The target is 16S rRNA (guanine(966)-N(2))-methyltransferase RsmD from a Chloroflexota bacterium.

Target sequence: MRVIAGSAGGLRLAAPPERGTRPITDRVKETLFGILGQRVFDARCCDLYAGSGAIGIEALSRGAAHCDFVEQSRTALATIRENLARTGLSGDATLHRVAVAAFLASPSAQEYDLAFLDPPYEQRDILAPLERLLPHLADGATVVVKHFWRTPIPEPKGLARWRERRFGETAITFLAAGTAEHTLEEP

Starting minibinder sequence: MEELRRAFHNYYDAMIESKAADRDPSSTPEEVARARAEARAARARFHEAMREHGMTVLETAQRFM

Co-folded model of the target and the binder:
Amino acid sequence: MRVIAGSAGGLRLAAPPERGTRPITDRVKETLFGILGQRVFDARCCDLYAGSGAIGIEALSRGAAHCDFVEQSRTALATIRENLARTGLSGDATLHRVAVAAFLASPSAQEYDLAFLDPPYEQRDILAPLERLLPHLADGATVVVKHFWRTPIPEPKGLARWRERRFGETAITFLAAGTAEHTLEEP
Amino acid sequence: MEELRRAFHNYYDAMIESKAADRDPSSTPEEVARARAEARAARARFHEAMREHGMTVLETAQRFM
Repeated sequence: MRVIAGSAGGLRLAAPPERGTRPITDRVKETLFGILGQRVFDARCCDLYAGSGAIGIEALSRGAAHCDFVEQSRTALATIRENLARTGLSGDATLHRVAVAAFLASPSAQEYDLAFLDPPYEQRDILAPLERLLPHLADGATVVVKHFWRTPIPEPKGLARWRERRFGETAITFLAAGTAEHTLEEP
Repeated sequence: MEELRRAFHNYYDAMIESKAADRDPSSTPEEVARARAEARAARARFHEAMREHGMTVLETAQRFM
């Protein structure tokens, strides 16, 4: 897999050695960031269930201001660290070896303009992570959920779906936080 | 509005230079730290200019990128 665009465009990323994760494909990532467009510039980001860090690293390469990477696996976190070093993006990242629920309950969680959730397929409960995330979302923030296509993605109070795309068994759902000042138009 | 445009481009350029310094194996830690500090300062000036003009980051990016 590789960084598609931005300051690190074209650089290759290492994958974690562990099987059982479903790394984002270059095609899905390209479409995801194409839809986000200029929302990425200067964004404060979190990459929840970060895996290899490919999603958060792409955001940083495209001009996000900072990304918190949350990953419980020691080996996956080592892969994220390696990939940040290769891309020259370590200075814009903070790595957290912790479960997502614990991170979002901690003082380490910040206010975010963009949040990425890529939970393992086994995790059917998407409502609880979204509710835990809500207090950390800036007005007008975007939440991106990568999920198995059959998994329903709820809209808790304060979040509204504005786009969804499907790629075989994978779907990407976009939610907007807060008021509708930006209108819920597609990019 | 020229002030905001200048602040936007100064920040954008400083951010690019900071990432380039971090990736360059010939950069010293001091050079990387200085470039990063310059990008942070440019970001602060950009945010101040946005506030003074009543604009959001997205609006500014859409106008000047």

All structures and outcomes described here were predicted by computation, and none was measured in the laboratory.

## Variant 1: R43W

Arg43, on the binder's helix 2, formed a salt bridge with target Asp42. One would expect the R43W variant to bind far more weakly than the starting design. It could not be placed reliably on the target, probably because bulky, neutral tryptophan cannot replace a charge pair.

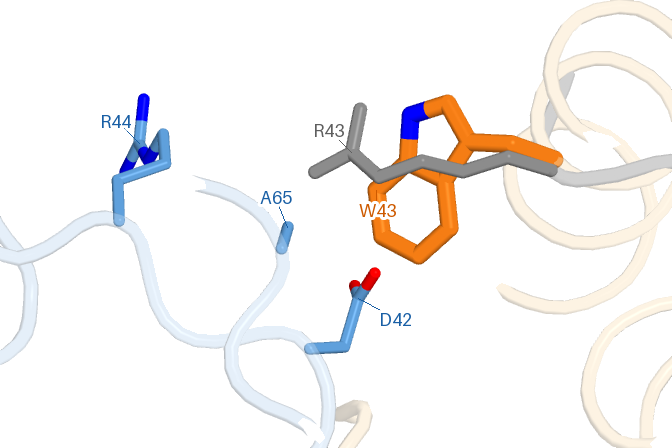
R43W overlaid on the earlier pose, with the old side chain gray, the new one orange, and target Asp42, Arg44 and Ala65 blue. Dashes in these pictures mark polar contacts in a single prediction; the text counts only contacts that most of the models share.

## Variant 2: Y12R

Tyr12, on the binder's helix 1, rested against target Phe41. With Y12R, binding was expected to increase, and this became the best design so far. Arginine touched the same ring, so the contacts did not explain the gain.

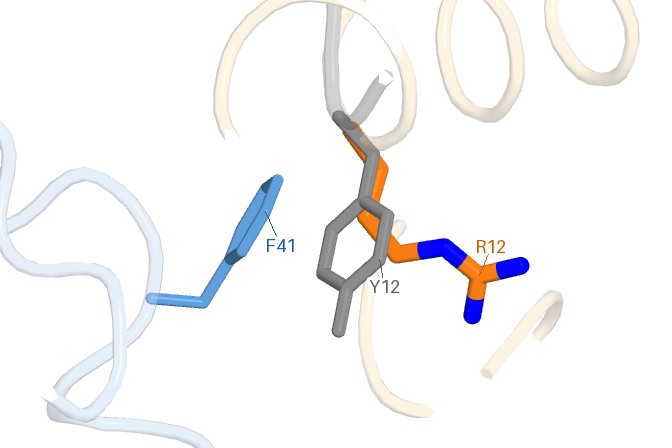
Y12R beside target Phe41.

## Variant 3: K19R

Binder Lys19, on helix 1, touched target Ser7 and Leu89, hydrogen-bonded to the Leu60 backbone and formed a salt bridge with Asp92. As a result of K19R, predicted affinity increased, and the swap was kept. Arginine gave up Ser7 but retained the other partners and added a hydrogen bond to the target's Ala64 backbone. Its branched tip can donate in several directions, which likely suited this site.

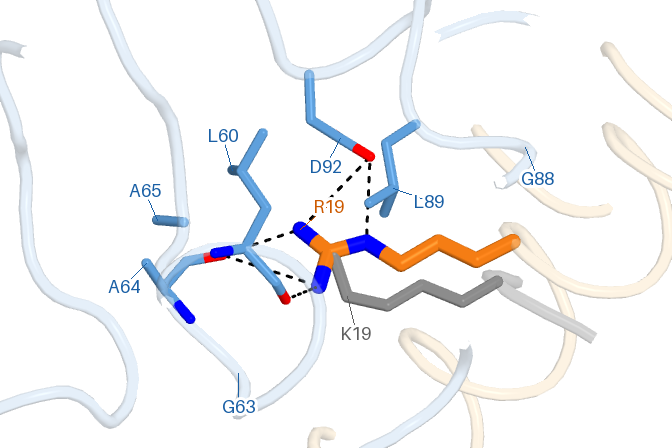
K19R among target Leu60, Ala64, Leu89 and Asp92.

## Variant 4: R23N

Further along helix 1, binder Arg23 hydrogen-bonded to the backbone of target Ser7 and Thr87 and lay against Thr87 and Gly88. One would expect R23N to bind more weakly than the best design so far. Only the Gly88 contact survived, suggesting that asparagine was too short to reach those backbone groups.

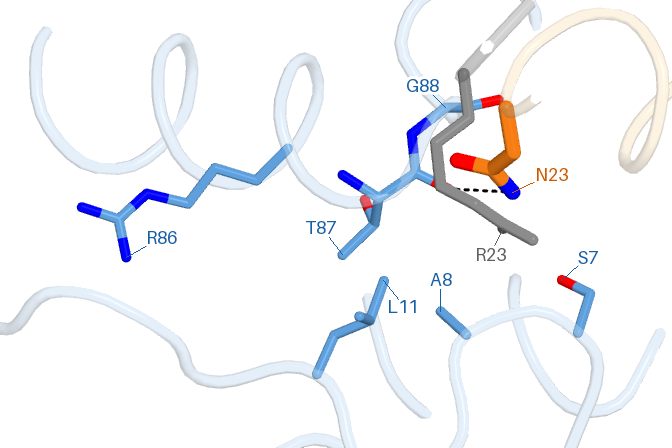
R23N near target Ser7, Thr87 and Gly88.

## Variant 5: R43M

This swap put methionine in place of binder Arg43, the partner of target Asp42. Binding was expected to fall sharply relative to the best design so far. No dependable bound arrangement emerged, implying that a long, flexible side chain was insufficient without the charge.

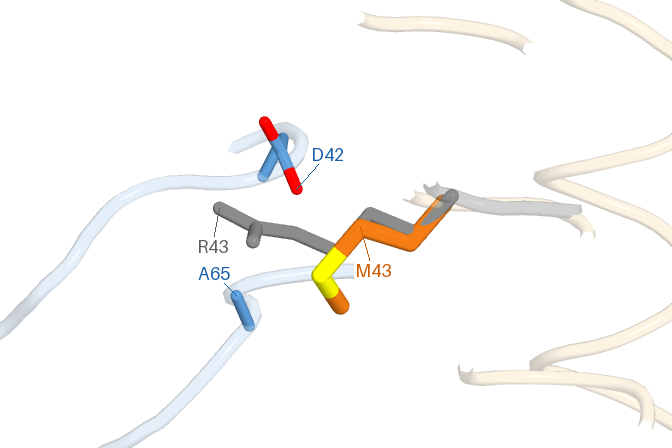
R43M overlaid on the earlier pose, near target Asp42 and Ala65.

## Variant 6: M15A+V57I

Binder Met15, on helix 1, touched target Gly63, while binder Val57, on helix 3, touched target Phe41. As a result of M15A+V57I, predicted affinity dropped steeply. Ala15 made no lasting contact, Ile57 met target Phe41 and Asp42, and binder Arg36 lost its hydrogen bond to the target's Gly91 backbone. Alanine may have left a gap, or isoleucine may have crowded the interface; neither swap was tested alone.

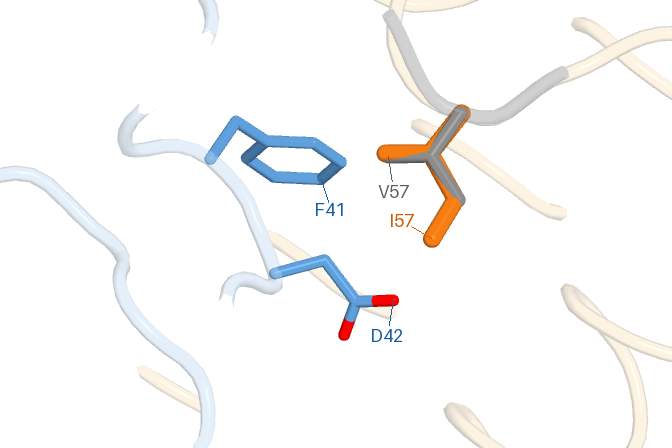
V57I beside target Phe41 and Asp42.

## Variant 7: A61L

Binder Ala61, on helix 3, sat against target Gln38 and Phe41. One would expect A61L to bind less tightly than the best design so far. Leucine kept these neighbours, but binder Phe46 and Val57 lost target Phe41, and binder Leu58 lost target Arg39. The larger side chain probably wedged the surfaces apart.

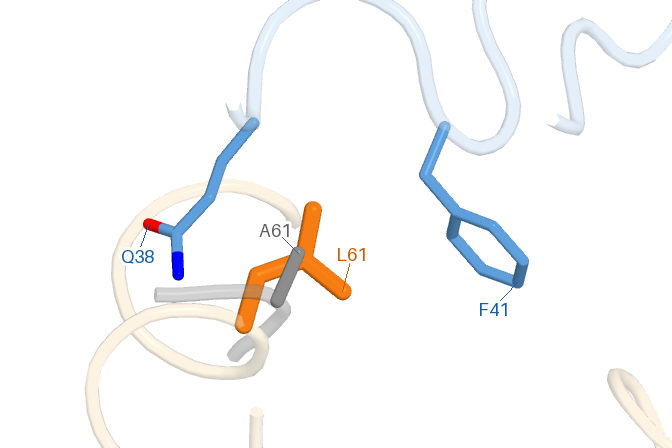
A61L beside target Gln38 and Phe41.

## Variant 8: F8R

Binder Phe8, on helix 1, leaned on target Phe41. With F8R, binding was expected to decrease greatly. Arginine still touched Phe41 and added a hydrogen bond to target Gln38, but binder Val57, Ala61 and Met65 all came away from Phe41. A charge here seemingly disrupted the nonpolar cluster around that ring.

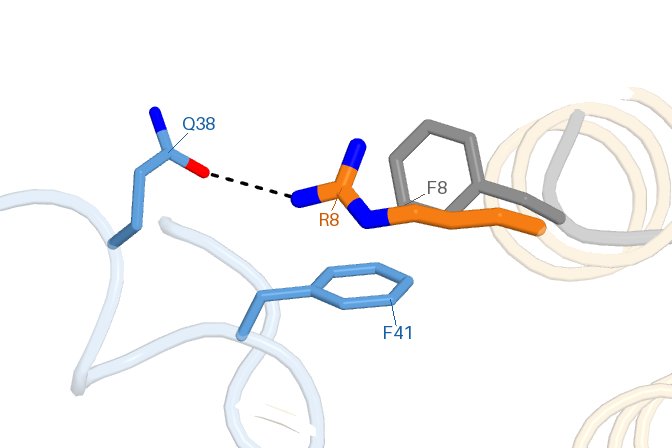
F8R with target Gln38 and Phe41.

## Variant 9: R43E+A61L

Binder Arg43 paired with target Asp42, and binder Ala61 touched target Gln38 and Phe41. As a result of R43E+A61L, computed affinity fell sharply. The binder's placement became uncertain. Since A61L alone had been less damaging, repulsion between the new glutamate and target Asp42 likely added to the loss.

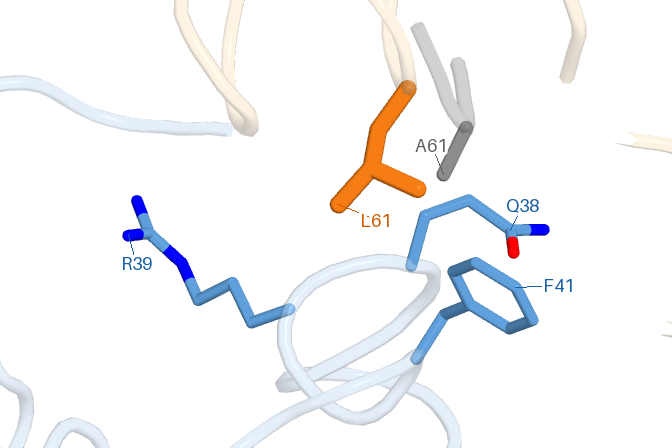
A61L in the double variant, overlaid on the earlier pose near target Gln38, Arg39 and Phe41.

## Variant 10: E30R

Binder Glu30, on helix 2, had no persistent contact with the target. One would expect E30R to bind about as tightly as the best design so far, and it was not kept. Arginine found no partner either, so the position was probably too distant for its charge to matter.

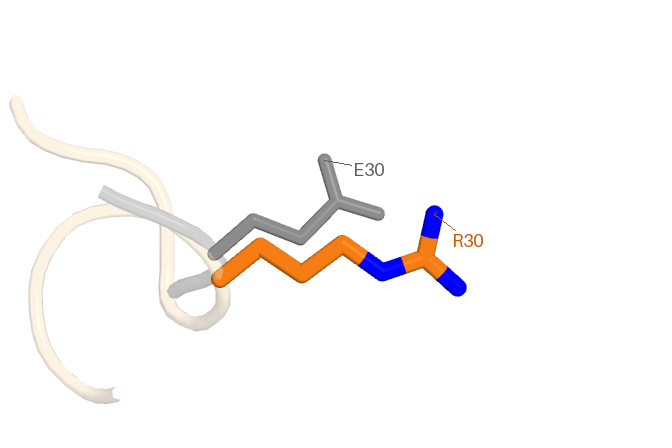
E30R, with no target residue near enough to draw.

## Variant 11: L58Q

Binder Leu58, on helix 3, lay against target Gln38 and Arg39. With L58Q, binding was expected to stay roughly level, and leucine was retained. Glutamine only grazed Arg39, suggesting that the original packing contributed little.

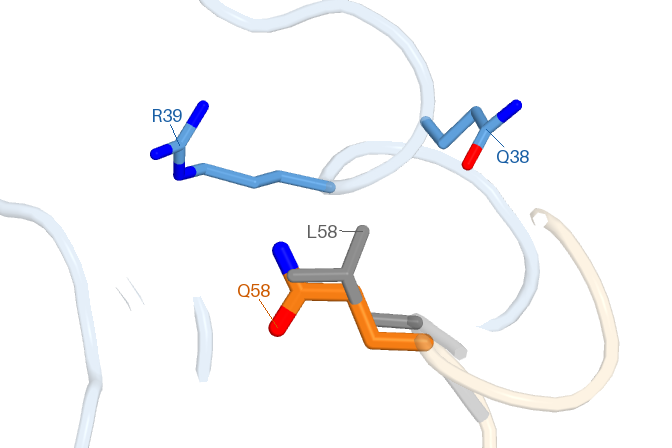
L58Q beside target Gln38 and Arg39.

## Variant 12: R36F

Binder Arg36, on helix 2, touched target Gly91, hydrogen-bonded to its backbone and formed a salt bridge with Asp92. After R36F, predicted affinity held about steady, and the swap was not carried forward. Phenylalanine lay against Gly91 and Asp92. Either this packing compensated, or the polar bonds had been worth little.

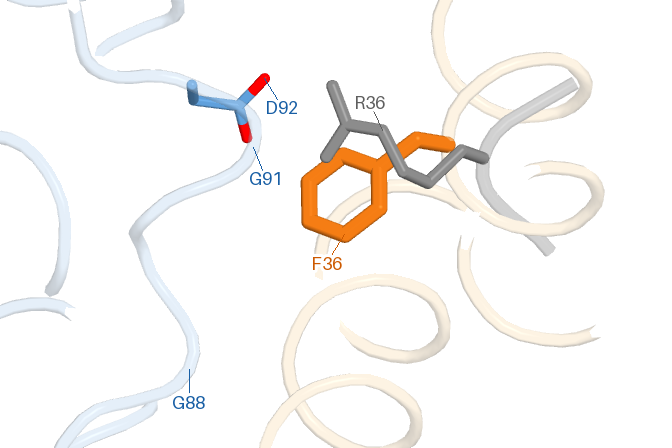
R36F near target Gly88, Gly91 and Asp92.

## Variant 13: R19N

Binder Arg19 bonded to the backbone of target Leu60 and Ala64, touched Leu89 and paired with Asp92. One would expect R19N to bind more weakly than the best design so far. Asparagine kept Leu89 and hydrogen-bonded to target Ser7, which apparently did not repay the loss of the backbone bonds and salt bridge.

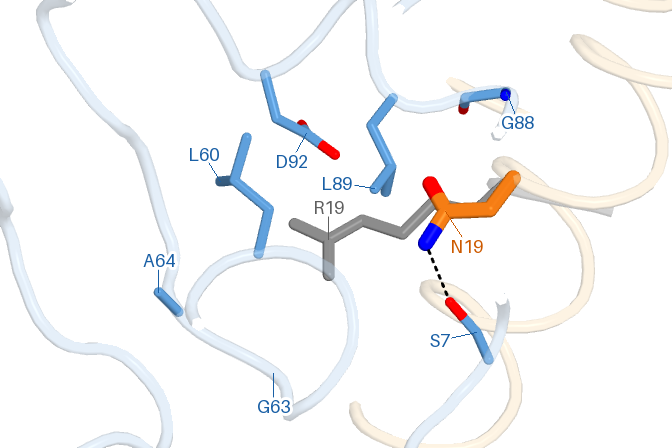
R19N among target Ser7, Leu60, Ala64, Leu89 and Asp92.

## Variant 14: F8V+R19H

Binder Phe8 touched target Phe41, while binder Arg19 engaged target Leu60, Ala64, Leu89 and Asp92. With F8V+R19H, binding was expected to increase, and both swaps joined Y12R in the best design so far.

Val8 still met Phe41, although binder Met65 lost target Gln38. His19 gave up the backbone bonds but hydrogen-bonded to target Ser7 and Asp92 and nestled against Ser7 and Leu89. Unlike asparagine, histidine thus reached Ser7 while holding Asp92, and unlike arginine, valine kept position 8 nonpolar. Either swap may have helped, but their effects could not be separated.

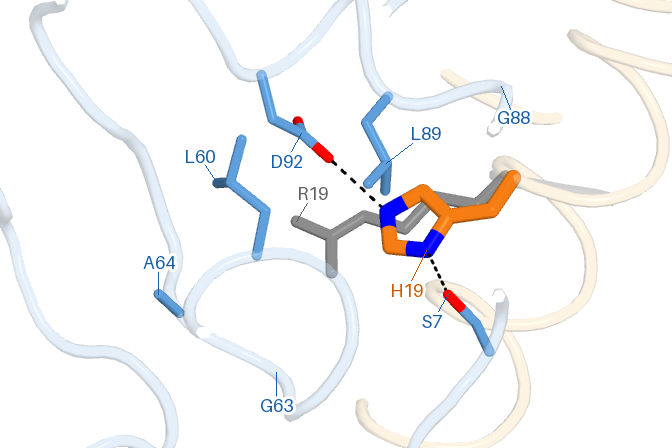
R19H among target Ser7, Leu60, Ala64, Leu89 and Asp92.

## Variant 15: R43H

Histidine next replaced binder Arg43, which still formed its salt bridge with target Asp42. As a result of R43H, predicted affinity decreased greatly. The complex had no trustworthy geometry, presumably because histidine, shorter and mostly uncharged, could not sustain the bridge.

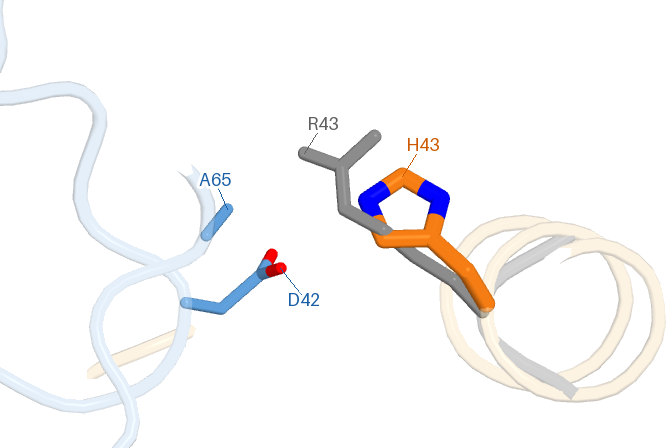
R43H overlaid on the earlier pose, near target Asp42 and Ala65.

## Variant 16: I16S+V57P

Binder Ile16, on helix 1, touched target Ser7, and binder Val57 touched target Phe41 and Asp42. One would expect I16S+V57P to bind about as tightly as the best design so far, and neither swap was kept. Both new residues merely brushed the old partners. Binder Phe46 gained contact with target Asp42, while binder Arg36 stopped packing against target Gly91. These changes may have been minor or may have offset one another.

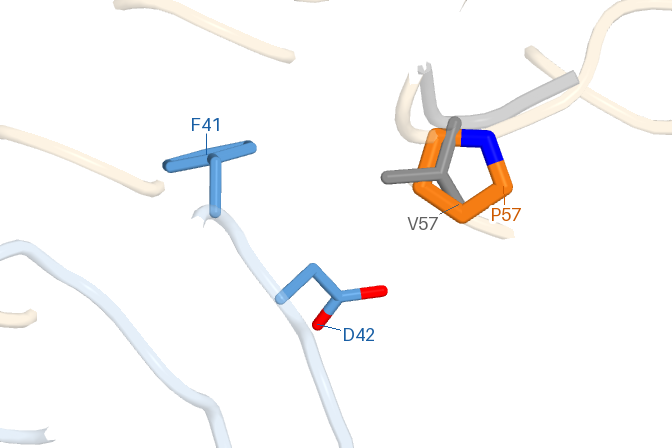
V57P beside target Phe41 and Asp42.

## What the target wants

The best design overall was variant 14, which differed from the start by F8V+Y12R+K19H. It was predicted to bind far more tightly than the start, with a confidently modelled interface.

Final sequence: MEELRRAVHNYRDAMIESHAADRDPSSTPEEVARARAEARAARARFHEAMREHGMTVLETAQRFM

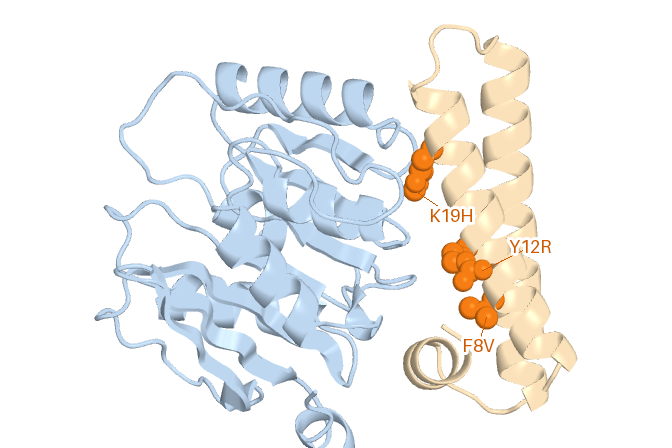
The final complex, with the target pale blue, the binder pale orange and the side chains changed by F8V+Y12R+K19H as orange spheres.

Above all, the predictions favored arginine at binder position 43, opposite target Asp42, which also accepted hydrogen bonds from binder Tyr11 and His47. Around target Phe41 they favored a largely nonpolar cluster of binder Val8, Tyr11, Phe46, Val57, Ala61 and Met65, with position 61 kept small.

Along the binder's helix 1, they favored a hydrogen-bond donor at 19 that reached target Asp92, a long arginine at 23 that reached the target backbone and, for unclear reasons, arginine over tyrosine at 12. Binder positions 30, 36 and 58 tolerated the swaps tried, as did 16 and 57 when changed together.

The changes to avoid, according to the predictions, were replacing Arg43, putting arginine at 8 or leucine at 61, shortening 19 or 23 to asparagine, and combining M15A with V57I.